Scientist: A phenylalanine sits in a loop of this Pancrustacea acylphosphatase, beside a helix and a strand. How does the starting nanobody meet it?

Target: MGVDDAHQIVSVEFEVYGHVQGVYFTKYCRDRAMELGLGGWVKNSKRGTIVGKVQGTKDQVENMVNWLSRTGSPGSKIERCELRDFEYLARQDFRGFSIRF

Starting binder: QVQLVESGGGLVQPGGSLRLSCAASGFNLITSNMTWVRQAPGKGPEWIATIGIFGRKSYADSTKGRFTISRDNAKNTLYLQMTSLKPEDTALYYCARAPTDTVGNGDFDYRGPGTQVTVSS

Here is the predicted structure of the unmutated complex.
Amino acid sequence: MGVDDAHQIVSVEFEVYGHVQGVYFTKYCRDRAMELGLGGWVKNSKRGTIVGKVQGTKDQVENMVNWLSRTGSPGSKIERCELRDFEYLARQDFRGFSIRF
Amino acid sequence: QVQLVESGGGLVQPGGSLRLSCAASGFNLITSNMTWVRQAPGKGPEWIATIGIFGRKSYADSTKGRFTISRDNAKNTLYLQMTSLKPEDTALYYCARAPTDTVGNGDFDYRGPGTQVTVSS
């Protein structure tokens, strides 16, 4: 029943709160996203958070969101992960995953 | 305009079953976290079940195993299938839409007027 939904392409923006800057979060985030076959981008915000956008199959985007919410980089202390602008796409907008500055 | 309208409540005997519906309009319910909440007279609201944007379902301990949340994307409708009903389940049941986050925030931006469920001999 949910398997077809799991392979649909989705897009979501995220903002990760906590002790998340200065701990290589964006590097680990990019590495994890690439490992899962996801596109998008991530950066350190001026607010002290990690912000970005991730796109790919719904099951792999969920895996990425779980990582952003619970694991993060070594040394990070995640308080919460907010999601915005969840949508279904016919195709991804990004072929890879980049760190922005 | 966002609207949520519940139906399917009524009077049922202990041990009985009901299916509640929540018809959504003004938004696509598969892109939101959707929740069932109940409120008995003289009590505060009680979270019952949530279905998230990724399709994960979660349930309150008080109703786990007896209630099932689901949705029908084609009808833009949320459901609560209730079985093994007890007098303690008597309450006004309503559906609500929550902002998307991963912490399980209890804030809702929209709720319906609710449908009454009364479990009585």
């Amino acid at each position: 029943m949910g398997v077809d939904d799991a392979h649909q392409i989705v897009s979501v923006e995220f903002e990760v709160y906590g002790h998340v800057q200065g701990v290589y979060f964006t590097k680990y985030c990019r590495d994890r996203a690439m490992e899962l076959g996801l596109g998008g981008w991530v950066k350190n915000s001026k607010r002290g958070t990690i912000v970005g956008k991730v796109q790919g199959t719904k099951d792999q985007v969920e895996n990425m969101v779980n990582w952003l919410s619970r694991t993060g980089s070594p040394g990070s202390k995640i308080e919460r992960c907010e999601l915005r602008d969840f949508e279904y796409l016919a195709r991804q907008d990004f072929r890879g995953f980049s760190i922005r500055f | 305009q966002v609207q949520l309208v519940e139906s399917g409540g009524g009077l049922v005997q202990p041990g009985g079953s009901l299916r509640l519906s929540c018809a959504a309009s003004g938004f696509n319910l598969i892109t939101s976290n959707m929740t069932w909440v109940r409120q008995a007279p003289g009590k505060g609201p009680e979270w019952i079940a949530t279905i998230g944007i990724f399709g994960r379902k979660s349930y309150a301990d008080s109703t786990k195993g007896r209630f099932t949340i689901s949705r029908d994307n084609a009808k833009n409708t949320l459901y609560l299938q209730m079985t093994s009903l007890k007098p303690e389940d008597t309450a006004l049941y309503y559906c609500a839409r929550a902002p998307t986050d991963t912490v399980g925030n209890g804030d809702f931006d929209y709720r319906g007027p609710g449908t009454q469920v009364t479990v009585s001999s």

Colleague: That is target F86, numbering each chain sequentially rather than by antibody convention. Binder T31, I53 and F54 surround it. F54 also lies against target helix residues K58, V61, E62 and V65, binder R56 forms a salt bridge with target E62, and CDR3 reaches the target strand at C81 and L83. All structures and outcomes here are computed and would need experiments to confirm them.

Scientist: With that as our template, what does the first round, T31->V + F54->L + V103->T, do to the binder?

Colleague: It is expected to be a much weaker binder. No reliable pose emerges. Leucine may fill the space between helix and loop less well than the F54 ring, but that change isn't isolated.

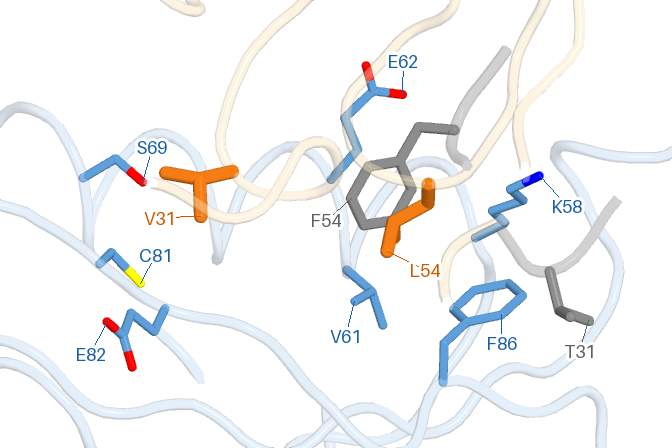
F54->L and T31->V are shown near target K58, V61, E62 and F86, with old side chains gray, new ones orange and target residues blue. In every panel, a dashed line is a polar contact in that particular model; the text follows the consensus of the predictions, so the two can differ.

Scientist: What about I30->R + P99->L + V103->P?

Colleague: That is predicted to be helpful, and becomes the template. The pose shifts, and where P99 had no steady contact, L99 rests against target E82 and makes a backbone hydrogen bond with target L83, plausibly securing CDR3 along the strand. R30 keeps the contact with target Y88, while position 103 stays unengaged.

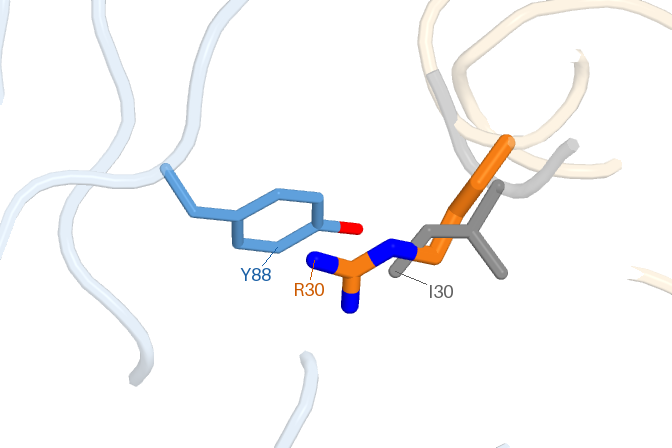
I30->R is shown beside target Y88.

Scientist: And I53->D + F54->Y + D107->Y?

Colleague: The set is predicted to be very harmful, leaving no dependable pose. Aspartate puts charge where isoleucine met target F86, tyrosine adds a hydroxyl to the packed F54 ring, and replacing D107 removes a salt bridge to target R80. Any could contribute.

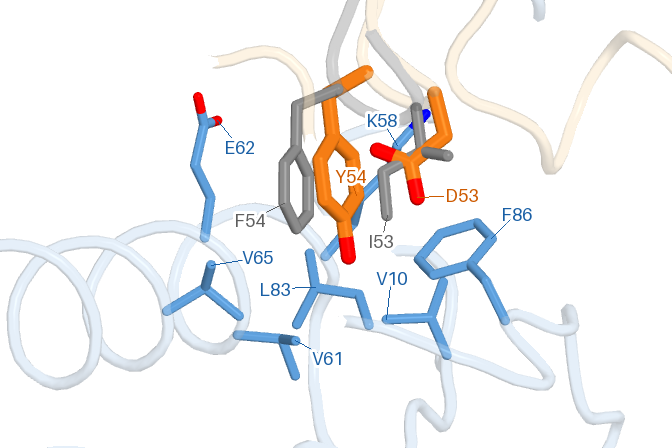
F54->Y and I53->D are laid onto the earlier pose, near target V61, E62, V65 and F86.

Scientist: How does T31->N + I53->P + T100->V fare?

Colleague: This is expected to be a stronger binder, and all three carry forward. N31 gives up touching target Y88 but hydrogen-bonds to the backbone of target F86. P53 stays against that ring and adds a backbone hydrogen bond to target K58. V100 reaches target R80 as well as E82. The credit can't be divided.

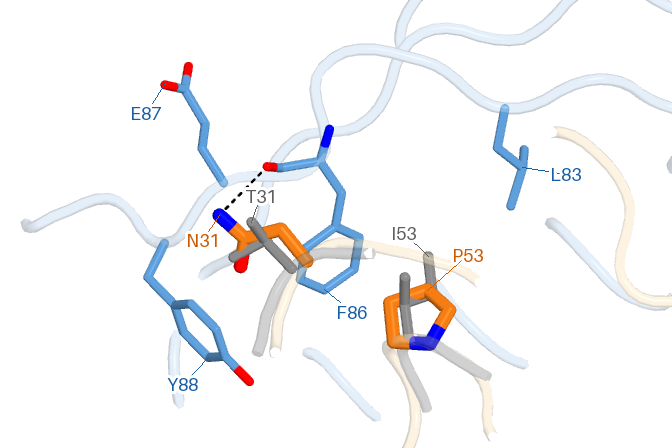
I53->P and T31->N appear with target L83, F86, E87 and Y88.

Scientist: What comes of P53->Y + V100->H + D107->T?

Colleague: It is expected to be a weaker binder. Y53 reaches target L83 as well as F86, but the bond to target K58 goes. H100 only grazes target C81, and L99 loses its packing against target E82 and R84, suggesting a looser hold on the strand.

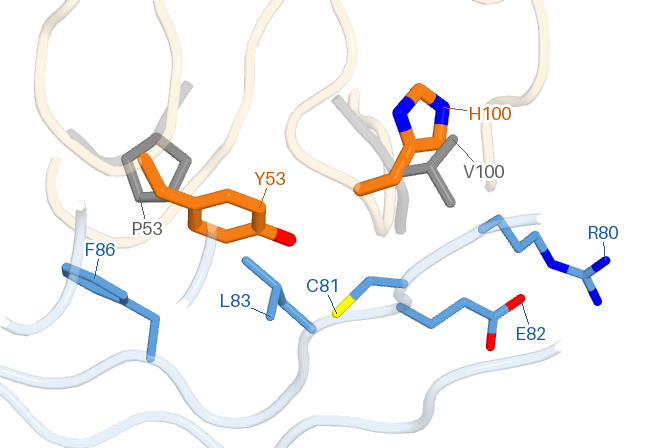
P53->Y and V100->H are drawn with target R80, C81, E82, L83 and F86.

Scientist: Take N31->K + D101->F + D107->S.

Colleague: That is predicted to be very harmful. It removes the side chains that bond to the target's F86 backbone and pair with its R70, but without a trustworthy pose the cause stays open.

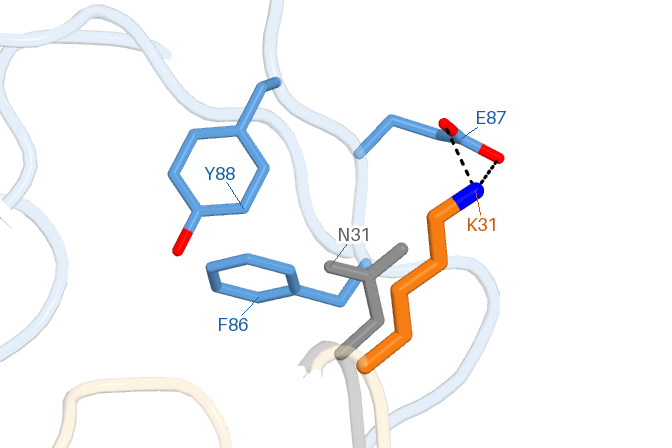
N31->K is shown near target F86, E87 and Y88.

Scientist: What happens with N33->Q + S58->Y + D101->Y?

Colleague: The result is expected to be a much stronger binder, and is the new template. D101 had a salt bridge with target R70. Y101 instead nestles against target V65, N66, S69 and L83, hydrogen-bonds to N66, and pairs backbones with C81. Tyrosine suits such a mixed surface, offering a ring for packing and a polar tip. Binder positions 33 and 58 make no steady contact, so Y101 is the likeliest cause, though that is an inference.

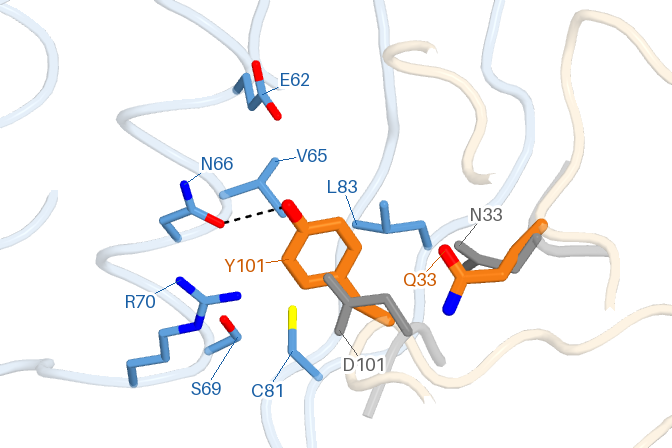
D101->Y and N33->Q appear with target V65, N66, S69, R70, C81 and L83.

Scientist: And the round with N31->V + P53->M + V100->I?

Colleague: It is predicted to be very harmful, with no convincing placement on the target. Valine can't make asparagine's side-chain hydrogen bond, and methionine lacks proline's backbone restraint, but no contacts are available to confirm either explanation.

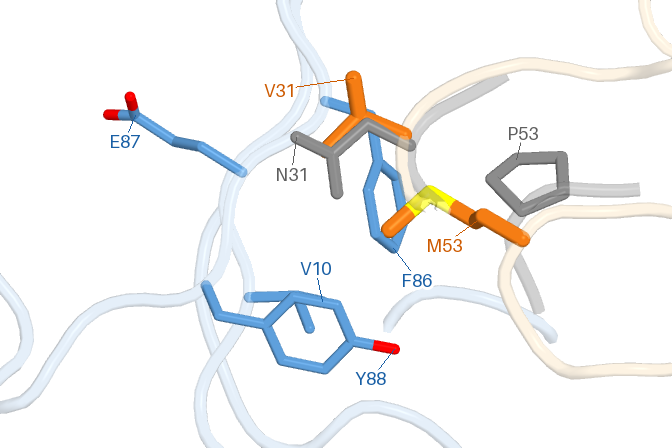
N31->V and P53->M are overlaid on the earlier pose beside target F86, E87 and Y88.

Scientist: How about F54->H + R56->K + Y101->K?

Colleague: This variant is expected to be a far weaker binder. Its pose is uncertain. All three original residues touch the target helix, and swapping two aromatic rings for more polar side chains probably suits target V61, V65 and L83 poorly.

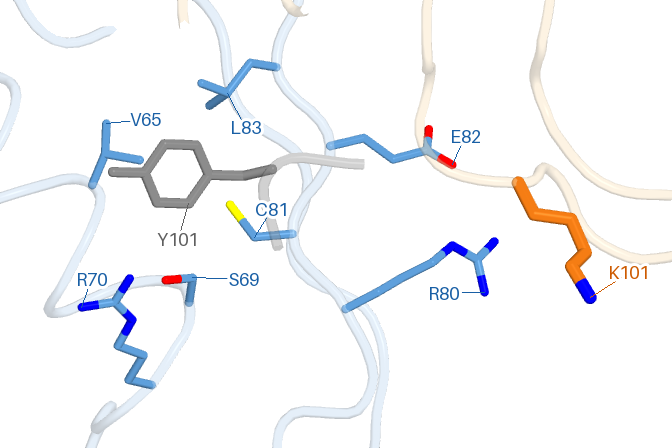
Y101->K is laid onto the earlier pose near target V65, S69, C81 and L83.

Scientist: What does F54->M + Y101->W + D107->H do?

Colleague: The combination is predicted to be very harmful. In a shifted pose, M54 loses target V61 and V65, and W101 leaves the helix to lie against target L83 and F86. The hydrogen bonds from binder N31 and L99 also vanish. Tryptophan may be too large for tyrosine's place.

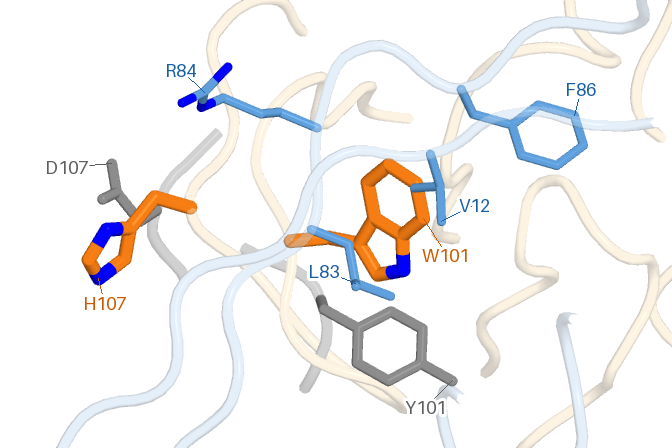
Y101->W and D107->H are shown near target L83, R84 and F86, with the old binder laid onto the new pose.

Scientist: Then N31->L + P53->M + V100->I?

Colleague: That is expected to be a much weaker binder, and has no reliable pose. It shares P53->M + V100->I with an earlier losing round, which casts suspicion on that pair, although both rounds also replace N31.

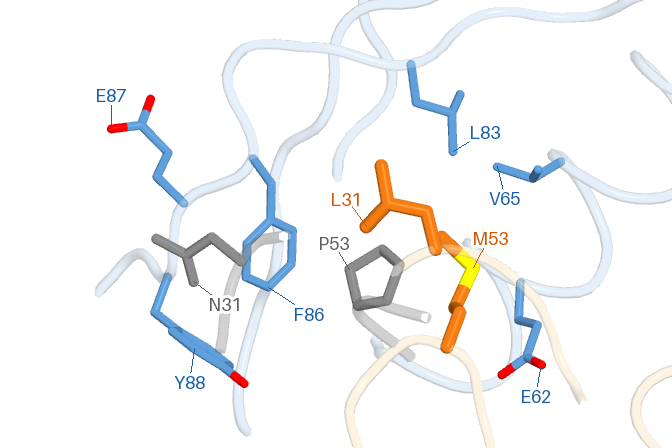
P53->M and N31->L appear with target L83, F86, E87 and Y88.

Scientist: Where does L29->V + N31->I + P53->Q land?

Colleague: It is predicted to be very harmful. I31 still touches target F86 but loses the hydrogen bond, and Q53 only brushes the ring that proline rested on. Binder L99 also loses its packing with target E82 and R84, so the disturbance seems to reach CDR3. Position 29 stays out of contact.

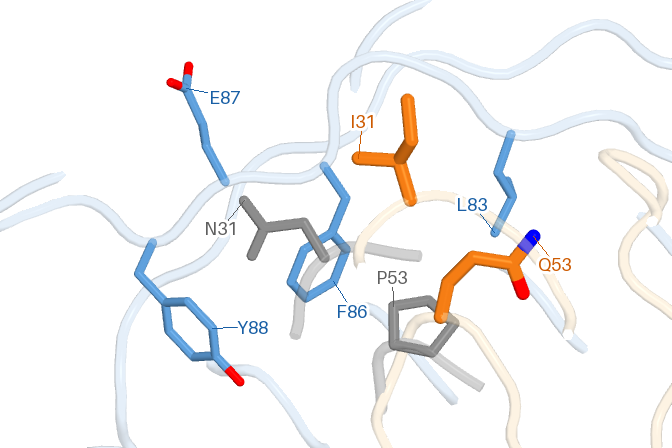
N31->I and P53->Q are drawn beside target L83, F86 and Y88.

Scientist: And R56->Y + L99->M + V100->K?

Colleague: This design is expected to be a far weaker binder. The pose moves, Y56 trades the salt bridge to target E62 for a hydrogen bond, M99 scarcely reaches the strand, and K100 meets target R84 instead of R80. Even unchanged Y101 loses its packing against target V65 and its bond to N66.

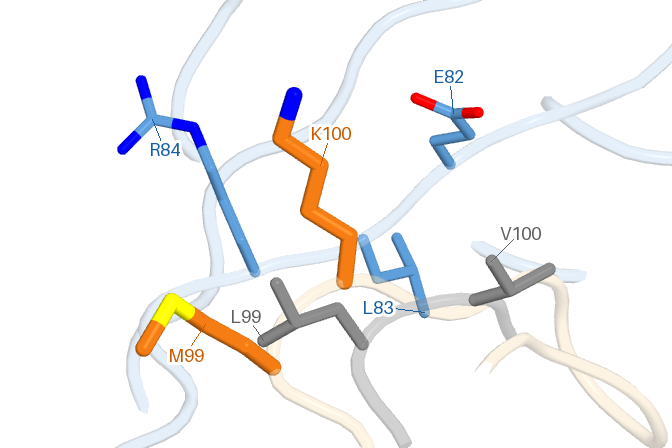
L99->M and V100->K appear near target E82, L83 and R84, with the old binder superposed on the new pose.

Scientist: What follows from N31->K + V100->G + Y101->F?

Colleague: Together they are predicted to be very harmful. K31 gains a salt bridge to target E87 but loses the bond to F86, and G100 gives up target R80. F101 keeps target V65, L83 and C81 while losing N66 and S69. That suggests tyrosine's hydroxyl matters, without isolating it.

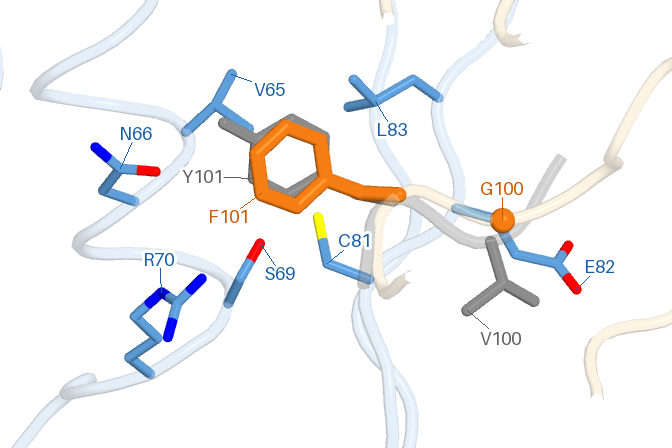
Y101->F and V100->G are shown with target V65, N66, S69, C81 and L83.

Scientist: How does N31->L + G52->N + K57->I turn out?

Colleague: It is predicted to be helpful, and becomes the template. L31 exchanges the hydrogen bond for packing against both target F86 and Y88, a natural setting for leucine. N52 and I57 make no steady contact, and F54 loses target V65, so contacts explain this only partly. L31 also appeared alongside P53->M + V100->I, which makes that pair look more responsible for the earlier loss.

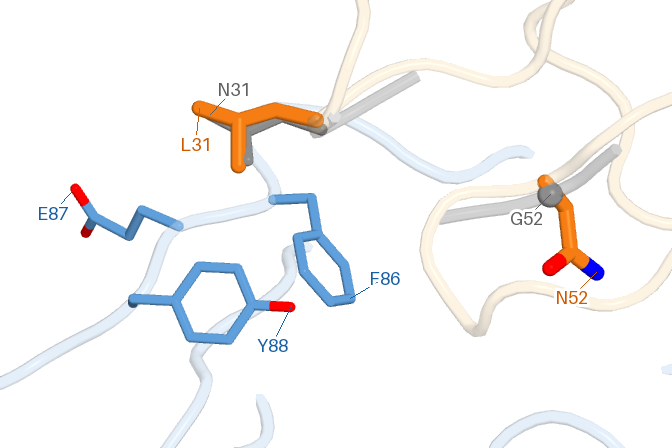
N31->L and G52->N appear with target F86, E87 and Y88.

Scientist: What about L29->V + S32->Y + V100->E?

Colleague: That is predicted to be harmless, leaving things about level, so the template stays. E100 lies against target R80 as valine did, and neither of the other positions engages the target.

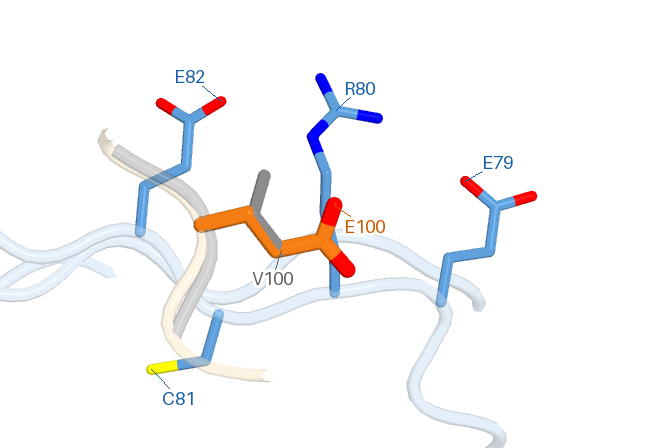
V100->E is shown beside target E79, R80, C81 and E82.

Scientist: Which design is best overall?

Colleague: The template that took on N31->L + G52->N + K57->I. It is expected to be a much stronger binder than the start, and its interface is confidently modelled.

Final binder: QVQLVESGGGLVQPGGSLRLSCAASGFNLRLSQMTWVRQAPGKGPEWIATINPFGRIYYADSTKGRFTISRDNAKNTLYLQMTSLKPEDTALYYCARALVYTPGNGDFDYRGPGTQVTVSS

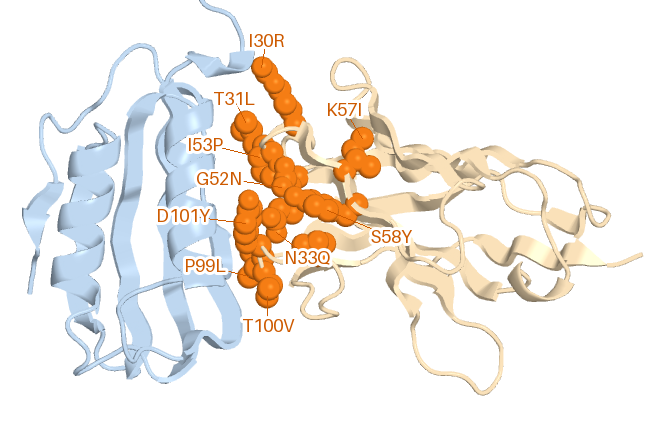
The whole final complex shows the target in pale blue and the binder in pale orange, with side chains that differ from the start as orange spheres.

Scientist: So what does this target want from a binder?

Colleague: The predictions favor two aromatic residues against its helix: binder F54, spanning to target F86, and binder Y101, bonding to target N66 and C81. Beside them, positively charged binder R56 pairs with target E62.

Along the strand, they favor binder L99, with its backbone bonded to target L83. Binder position 100 accepts valine or glutamate against target R80, which also pairs with binder D107 in the final model. Around target F86 and Y88, they favor compact proline at binder position 53 and leucine or asparagine at 31, while binder R30 reaches target Y88 and D5.

They disfavor replacing binder F54 or Y101, even with other aromatics, giving up R56 or L99, and putting aspartate, glutamine, methionine or tyrosine at 53. Those changes all came in groups, so each warning about a single position remains an inference.